The target is an HTH iclR-type domain-containing protein: MRKDKVQNLVKIVKCLKQSEEGWLWIREIARRTKLHHKTVSRLINTHLSMFVDIQKFEPFNVQMVRIKPGTDINGIFRFLSVMEKIGSEKK

The starting binder is a nanobody, numbered sequentially along its chain: QLQLVESGGGLVQAGGSMRLSCAASGSFRNYIAGWHRQAPGKQRELVAAINGGSTIYDDSVKGRFTISRDNTKNTVYLQMNSLKVEDTAVYYCARLDLGPSGSTLYWGQGTQVTVSS

In silico complex, binder last:
Amino acid sequence: MRKDKVQNLVKIVKCLKQSEEGWLWIREIARRTKLHHKTVSRLINTHLSMFVDIQKFEPFNVQMVRIKPGTDINGIFRFLSVMEKIGSEKK
Amino acid sequence: QLQLVESGGGLVQAGGSMRLSCAASGSFRNYIAGWHRQAPGKQRELVAAINGGSTIYDDSVKGRFTISRDNTKNTVYLQMNSLKVEDTAVYYCARLDLGPSGSTLYWGQGTQVTVSS
């Protein structure tokens, strides 16, 4: 996995970890991480789907994301570190 | 339970401005709040919403309406500028409190806004 993509994934996970009570709107994640909301959505769906819940909340029709309850957050960071090393070793 | 106290509203000429307020009886950290509106004979529609520092607006009000919040007063505001006759509706404050095991939705009583030409 490319280093810049891993860095963006780390930003997203840190943002979600810092949120008390869990749920954040994708646009608020984008605002806090200084990433475009489409980038945030893509990275969550392609690389973090196993670690997060994604839900649309009525009546506001907003998509929100949280780290699944009981998830080992340090385990997520170790996973991302391994992915970065694999990408680095391949060049 | 949490109570929402709506204020503002009334009669205003087209082109005028008005601010709606929605005060909550309790302090909460993670919520979505906003307004829906319902014109006579129409379905209730989302106008604007806020979560954290992020907002959304219905296309019909973008650039004219601004949603904001004051966490020290547990109050959300809808500033409505350049009002048009088609903005006439009952405006309902809504708040969705977000918890780890579920969410709770609260509605205000509704506030009439009438825009005259």

All structures and binding outcomes here are computed predictions, not laboratory measurements.

## Candidate 1: G52Y

Say we engineer G52Y into the binder's CDR2. Gain, loss, or no real change in predicted binding?

Result: Gain. Glycine only grazes target E28, whereas tyrosine rests against both L24 and E28. The ring probably helps by covering surface that glycine cannot reach. This candidate becomes the parent sequence, on which further mutations are made.

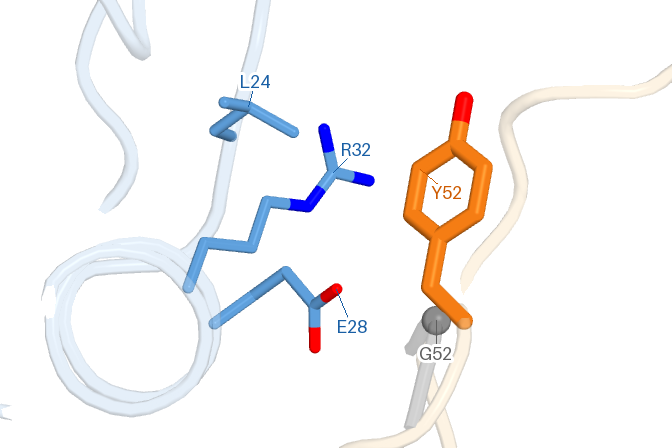
G52Y beside target L24, E28 and R32, with the old residue gray, the new one orange and the target's residues blue. These views use one predicted model apiece and draw its polar contacts as dashes; the text counts only contacts that most of the models share.

## Candidate 2: I32M/L105V

Is the I32M/L105V variant predicted to bind less well than the parent sequence?

Result: No, it is predicted to bind better. In CDR1, I32 touches target F60 and M64, while the longer, flexible methionine reaches W25, F60 and V62. In CDR3, valine keeps leucine's contact with target P59. Methionine may fit this hydrophobic patch better, but neither mutation is tested alone. Both are carried forward.

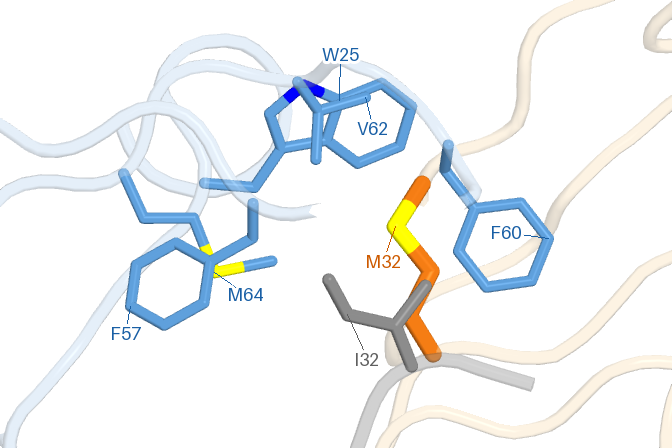
I32M with target W25, F57, F60, V62 and M64.

## Candidate 3: L98Y

Is predicted binding lost with L98Y in CDR3?

Result: No, it's preserved. Either side chain lies against target W23, F57 and M64. The backbone of binder G99 gains a hydrogen bond to target W23, while binder N30 loses its bond to that residue's backbone, perhaps an even trade. The parent sequence keeps L98.

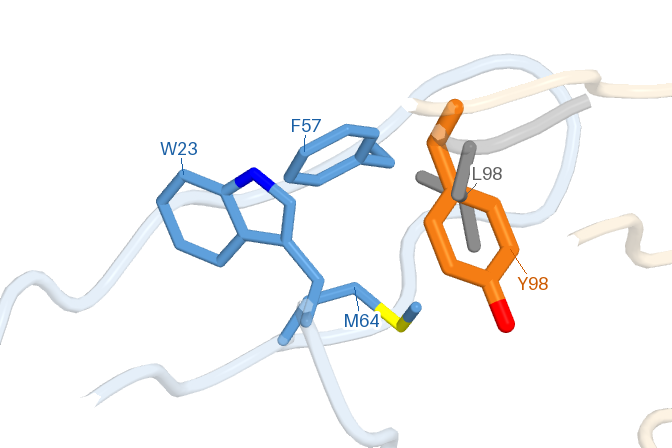
L98Y with target W23, F57 and M64.

## Candidate 4: G34R

Say we put G34R into CDR1. Is the prediction a gain, a loss, or no real change?

Result: A large loss. G34 sits at the edge of target F60. The variant cannot be placed reliably on the target, so its contacts are unknown, but a long, charged arginine plausibly has no room beside that ring. G34 stays.

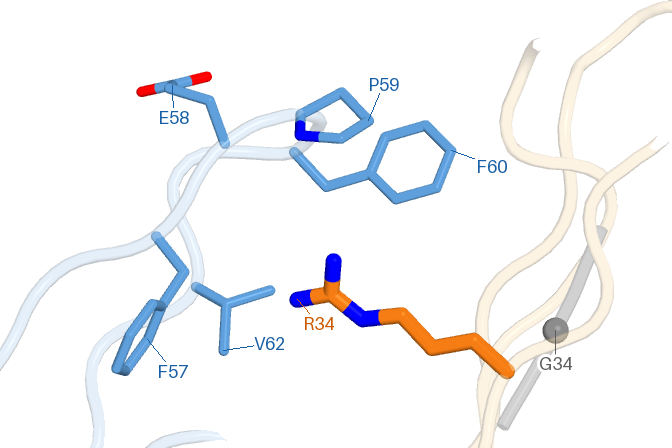
G34R with target F57, E58, P59, F60 and V62.

## Candidate 5: G53D/A94M

Is G53D/A94M expected to bind less well than the parent sequence?

Result: Yes, far less well, and no dependable binding arrangement emerges. In the parent sequence, G53 in CDR2 skims target E28 and R31, and A94 in CDR3 touches target F60. Aspartate might repel E28, or methionine might crowd F60, but their effects cannot be separated. Neither is kept.

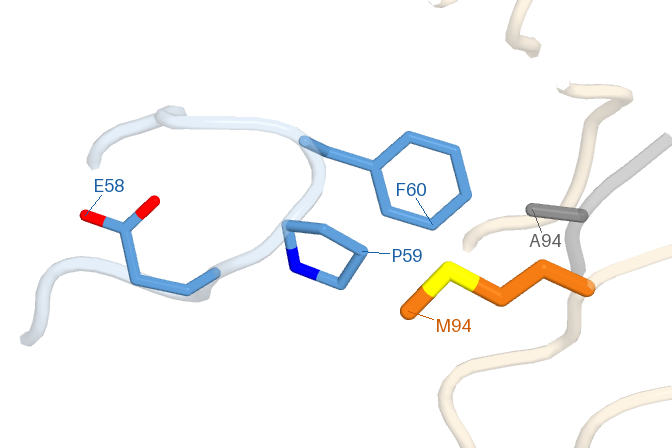
A94M with target E58, P59 and F60.

## Candidate 6: Y52P

Is modelled binding lost with Y52P?

Result: Yes, it declines sharply. The mutation removes the tyrosine that lies against target L24 and E28, and the binder's placement becomes uncertain. Proline also restricts the backbone and lacks an amide hydrogen, so it may distort CDR2. Y52 stays.

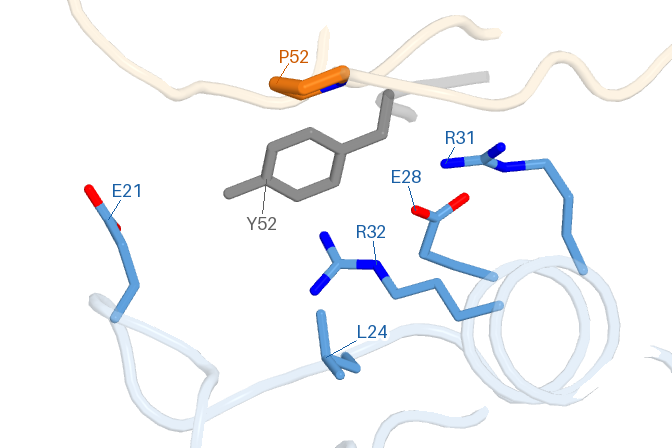
Y52P with target E21, L24, E28, R31 and R32.

## Candidate 7: A49L/N51F/I56Q

Say we build A49L/N51F/I56Q into CDR2. Gain, loss, or no real change in computed binding?

Result: Gain. Leucine keeps alanine's contact with target F60 and adds W25. Where asparagine meets only target W25, phenylalanine spreads across L24, W25, E28 and M64. Glutamine stays against target W25, as isoleucine does, and adds a hydrogen bond to R27.

Fuller burial of W25 plausibly outweighs the loss of binder N30's hydrogen bond to the target W23 backbone, though no single mutation can take the credit. All three enter the parent sequence.

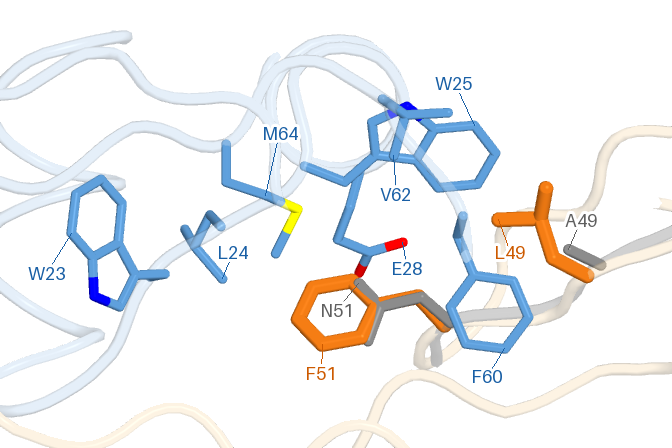
N51F and A49L with target residues including L24, W25, E28, F60 and M64.

## Candidate 8: G34V

Does the G34V variant bind less well than the parent sequence in the prediction?

Result: Yes, far less well. Valine presses against target F60, which glycine hardly reaches. However, binder M32 loses contact with target F60 and M64, and binder H36 loses its hydrogen bond to the target P59 backbone. As with arginine, the likely problem is space: even a modest side chain seems to displace this target loop. G34 is retained.

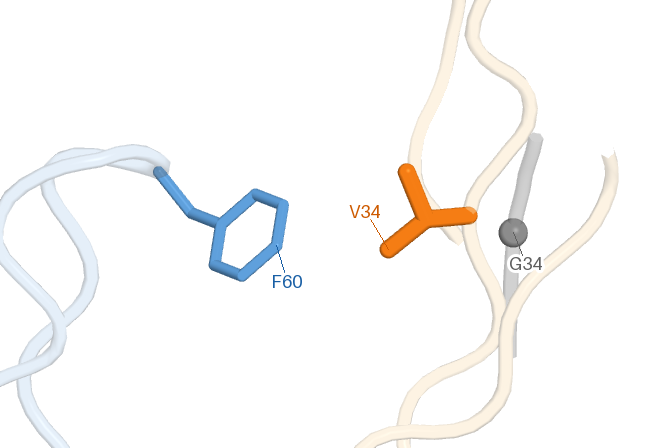
G34V with target F60.

## Candidate 9: Q56M

Is predicted binding lost with Q56M?

Result: No, it's preserved. Methionine keeps this CDR2 position against target W25 and exchanges the hydrogen bond to R27 for nonpolar contact with V62. Binder S54 also loses its backbone hydrogen bond to target E28. The added packing may offset the polar losses, and the parent sequence keeps Q56.

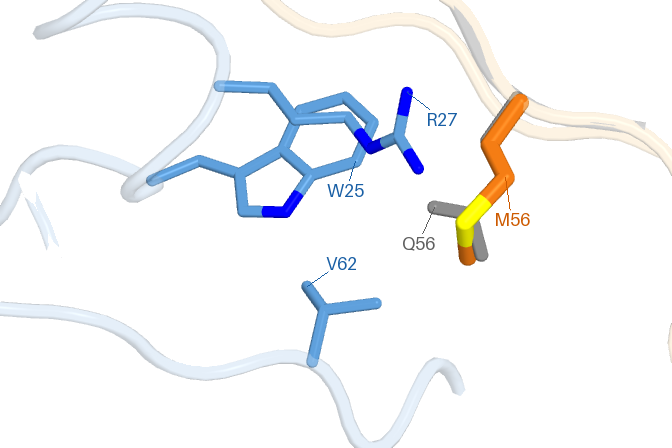
Q56M with target W25, R27 and V62.

## Candidate 10: F51S/S54H/L96I

Say we introduce F51S/S54H/L96I. Gain, loss, or no real change in expected binding?

Result: A large loss, with no trustworthy model of the complex. In the parent sequence, F51 covers target L24, W25, E28 and M64, S54 hydrogen-bonds to target R27 and E28, and L96 in CDR3 meets target F57 and F60. Removing a ring, enlarging the serine and moving leucine's branch point could each disturb that fit. None is adopted.

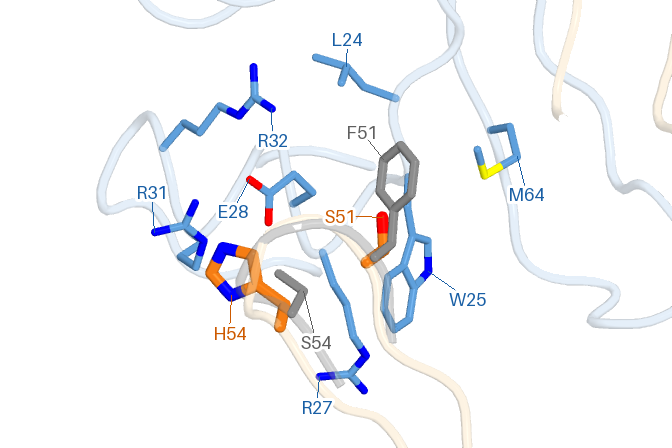
S54H and F51S laid onto the parent sequence's pose, near target residues including L24, W25, R27, E28 and M64.

## Candidate 11: F51Y/S54R/L98E

Is F51Y/S54R/L98E modelled to bind less well than the parent sequence?

Result: Yes, far less well. Tyrosine keeps phenylalanine's contacts and adds a hydrogen bond to the target W23 backbone. Arginine, however, gives up serine's hydrogen bonds and brings positive charge close to target R27 and R31, while binder G53 loses its backbone bond to target E28. Glutamate retains target W23 but loses F57 and M64.

Charge repulsion and reduced hydrophobic contact are both plausible causes. The parent sequence is unchanged.

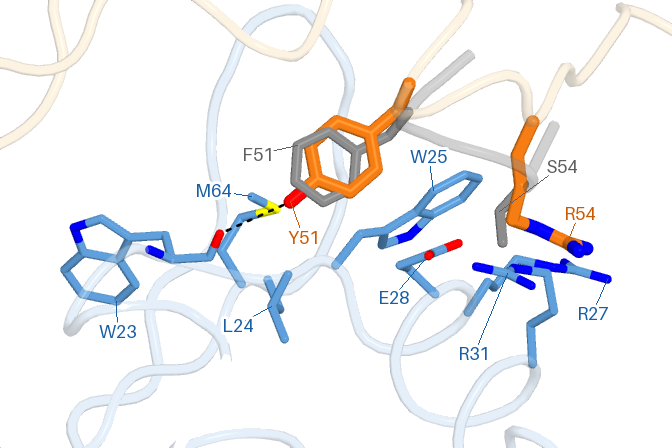
F51Y and S54R with target residues including W23, W25, R27, E28 and R31.

## Candidate 12: T55W

Is computed binding lost with T55W in CDR2?

Result: No, it's preserved. Threonine and tryptophan both make only glancing contact with target W25 and R27, which suggests that the extra bulk lies mostly outside the interface. T55 stays.

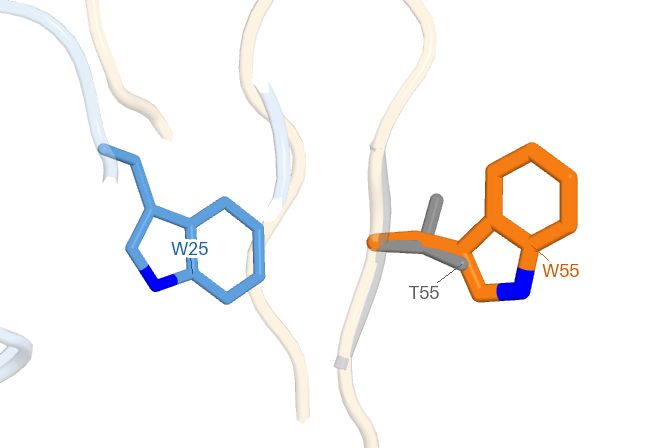
T55W with target W25.

## Candidate 13: F51Y/Y52L

Say we engineer F51Y/Y52L into CDR2. Does the prediction show a gain, a loss, or no real change?

Result: A large loss, which the contacts do not explain. Y51 preserves phenylalanine's packing and adds a hydrogen bond to the target W23 backbone. L52 rests on target E28, as Y52 does in the current parent sequence. Either mutation could be responsible, and both are dropped.

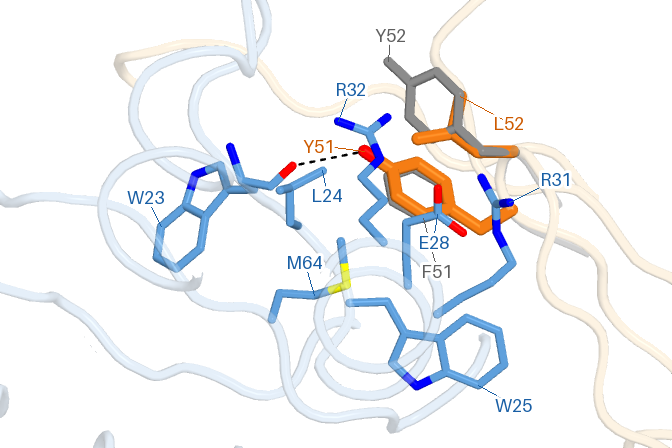
F51Y and Y52L with target residues including W23, L24, W25, E28 and M64.

## Candidate 14: S54G

Is the S54G variant expected to bind less well than the parent sequence?

Result: Yes, less well. Glycine keeps the backbone hydrogen bond to target E28 but loses serine's other bonds, to E28 and the R27 backbone, along with its packing. Binder N30 and Q56 gain packing against target E21 and R27, respectively. Elsewhere, binder M32 leaves target M64, and binder H36 and P100 lose hydrogen bonds to target P59 and R66.

Serine's hydroxyl therefore appears to help seat the binder as a whole. S54 is retained.

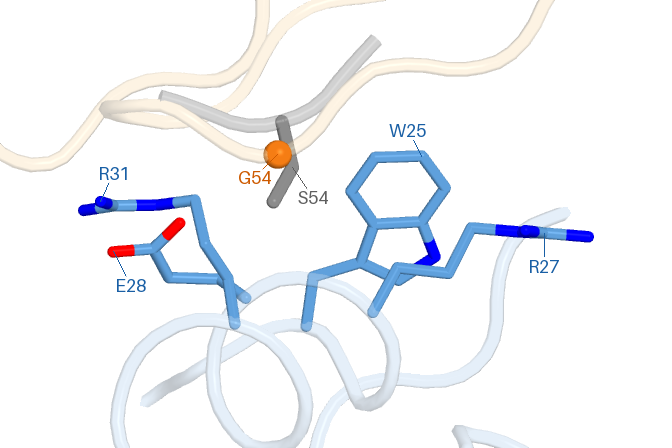
S54G with target W25, R27, E28 and R31.

## Candidate 15: Y52Q/S54Q

Is predicted binding lost with Y52Q/S54Q?

Result: Yes, it declines steeply. Q52 trades contact with target E28 for a hydrogen bond to E21. Q54 touches target W25 and R31 but makes none of serine's hydrogen bonds. Binder N30 gains contact with target E21, yet binder F51 loses target L24 and E28, and binder G53 loses its bond to E28. CDR2 seems to slip away from that glutamate, and neither mutation is kept.

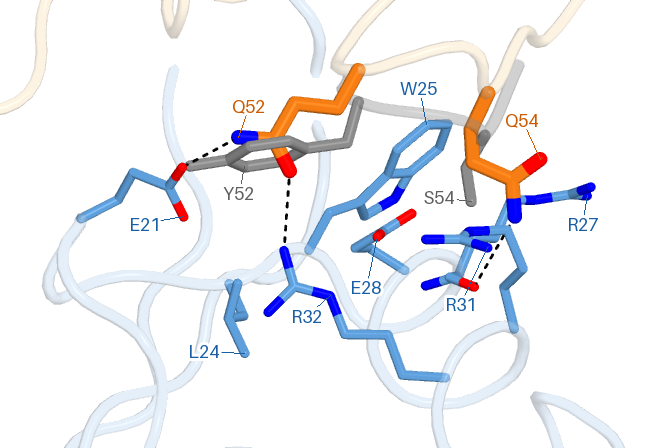
S54Q and Y52Q with target residues including E21, L24, W25, E28 and R31.

## Candidate 16: L49M/S54W/Q56L

Say we make L49M/S54W/Q56L in CDR2. Gain, loss, or no real change in modelled binding?

Result: A large loss. Methionine keeps leucine's contacts with target W25 and F60. Tryptophan lies across target W25, R27, E28 and R31 and hydrogen-bonds to E28, but the backbone bonds from binder positions 53 and 54 to E28 disappear, as does the bond to the R27 backbone. L56 stays on target W25 without glutamine's bond to R27.

Bulk at position 54 may disrupt this polar network, though its effect is not isolated. The parent sequence stands.

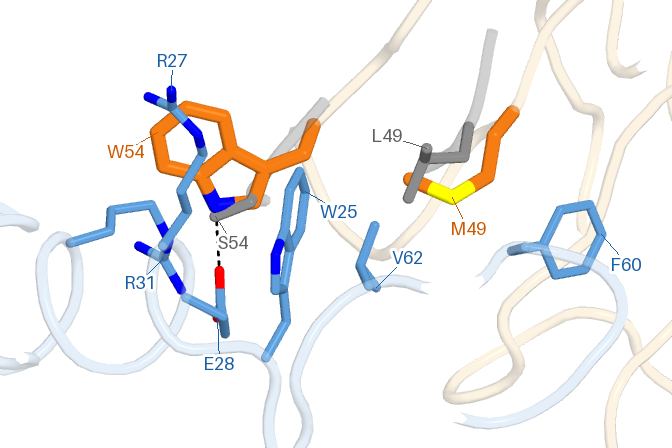
S54W and L49M with target W25, R27, E28, R31, F60 and V62.

## What does this target want from a binder?

The best design is candidate 7, which carries I32M/A49L/N51F/G52Y/I56Q/L105V. Its interface is modelled with confidence, and it is predicted to bind far better than the starting nanobody.

Its sequence is: QLQLVESGGGLVQAGGSMRLSCAASGSFRNYMAGWHRQAPGKQRELVALIFYGSTQYDDSVKGRFTISRDNTKNTVYLQMNSLKVEDTAVYYCARLDLGPSGSTVYWGQGTQVTVSS

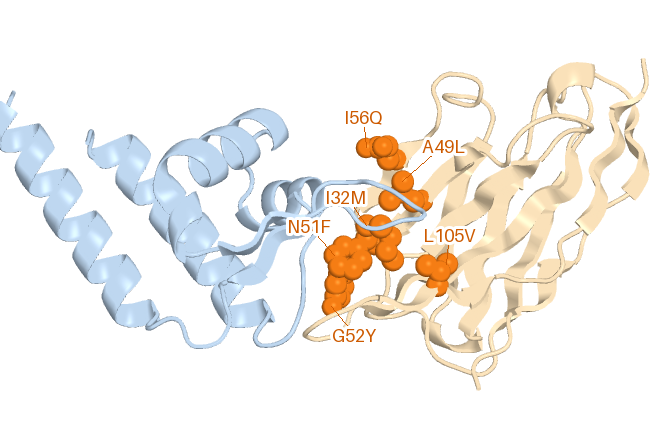
The final complex, with the target pale blue, the binder pale orange and the side chains that differ from the start as orange spheres.

The predictions favor broad hydrophobic cover of the target's loops. Binder M32, L49 and aromatic F51 surround target W25, while binder M32, H36, L46, L49 and L96 enclose target F60. Binder V105 and W107 meet target P59, and either leucine or tyrosine at binder position 98 covers target W23, F57 and M64. Binder H36 and the P100 backbone add hydrogen bonds to target P59 and R66, respectively.

At the target helix bearing R27 and E28, the predictions favor a compact CDR2 turn, with G53 and S54 supplying hydrogen bonds and Y52 resting against E28. Binder position 56 accepts glutamine or methionine, and position 55 tolerates tryptophan without benefit.

They disfavor added bulk at binder position 34, proline at 52 and removal of the serine side chain at 54. Every candidate with a larger residue at 54 or a replacement for F51 also fares far worse, as does the one with glutamate at 98, although these mutations are only seen in combinations. A new contact seems to be worth little if making it displaces the ones already there.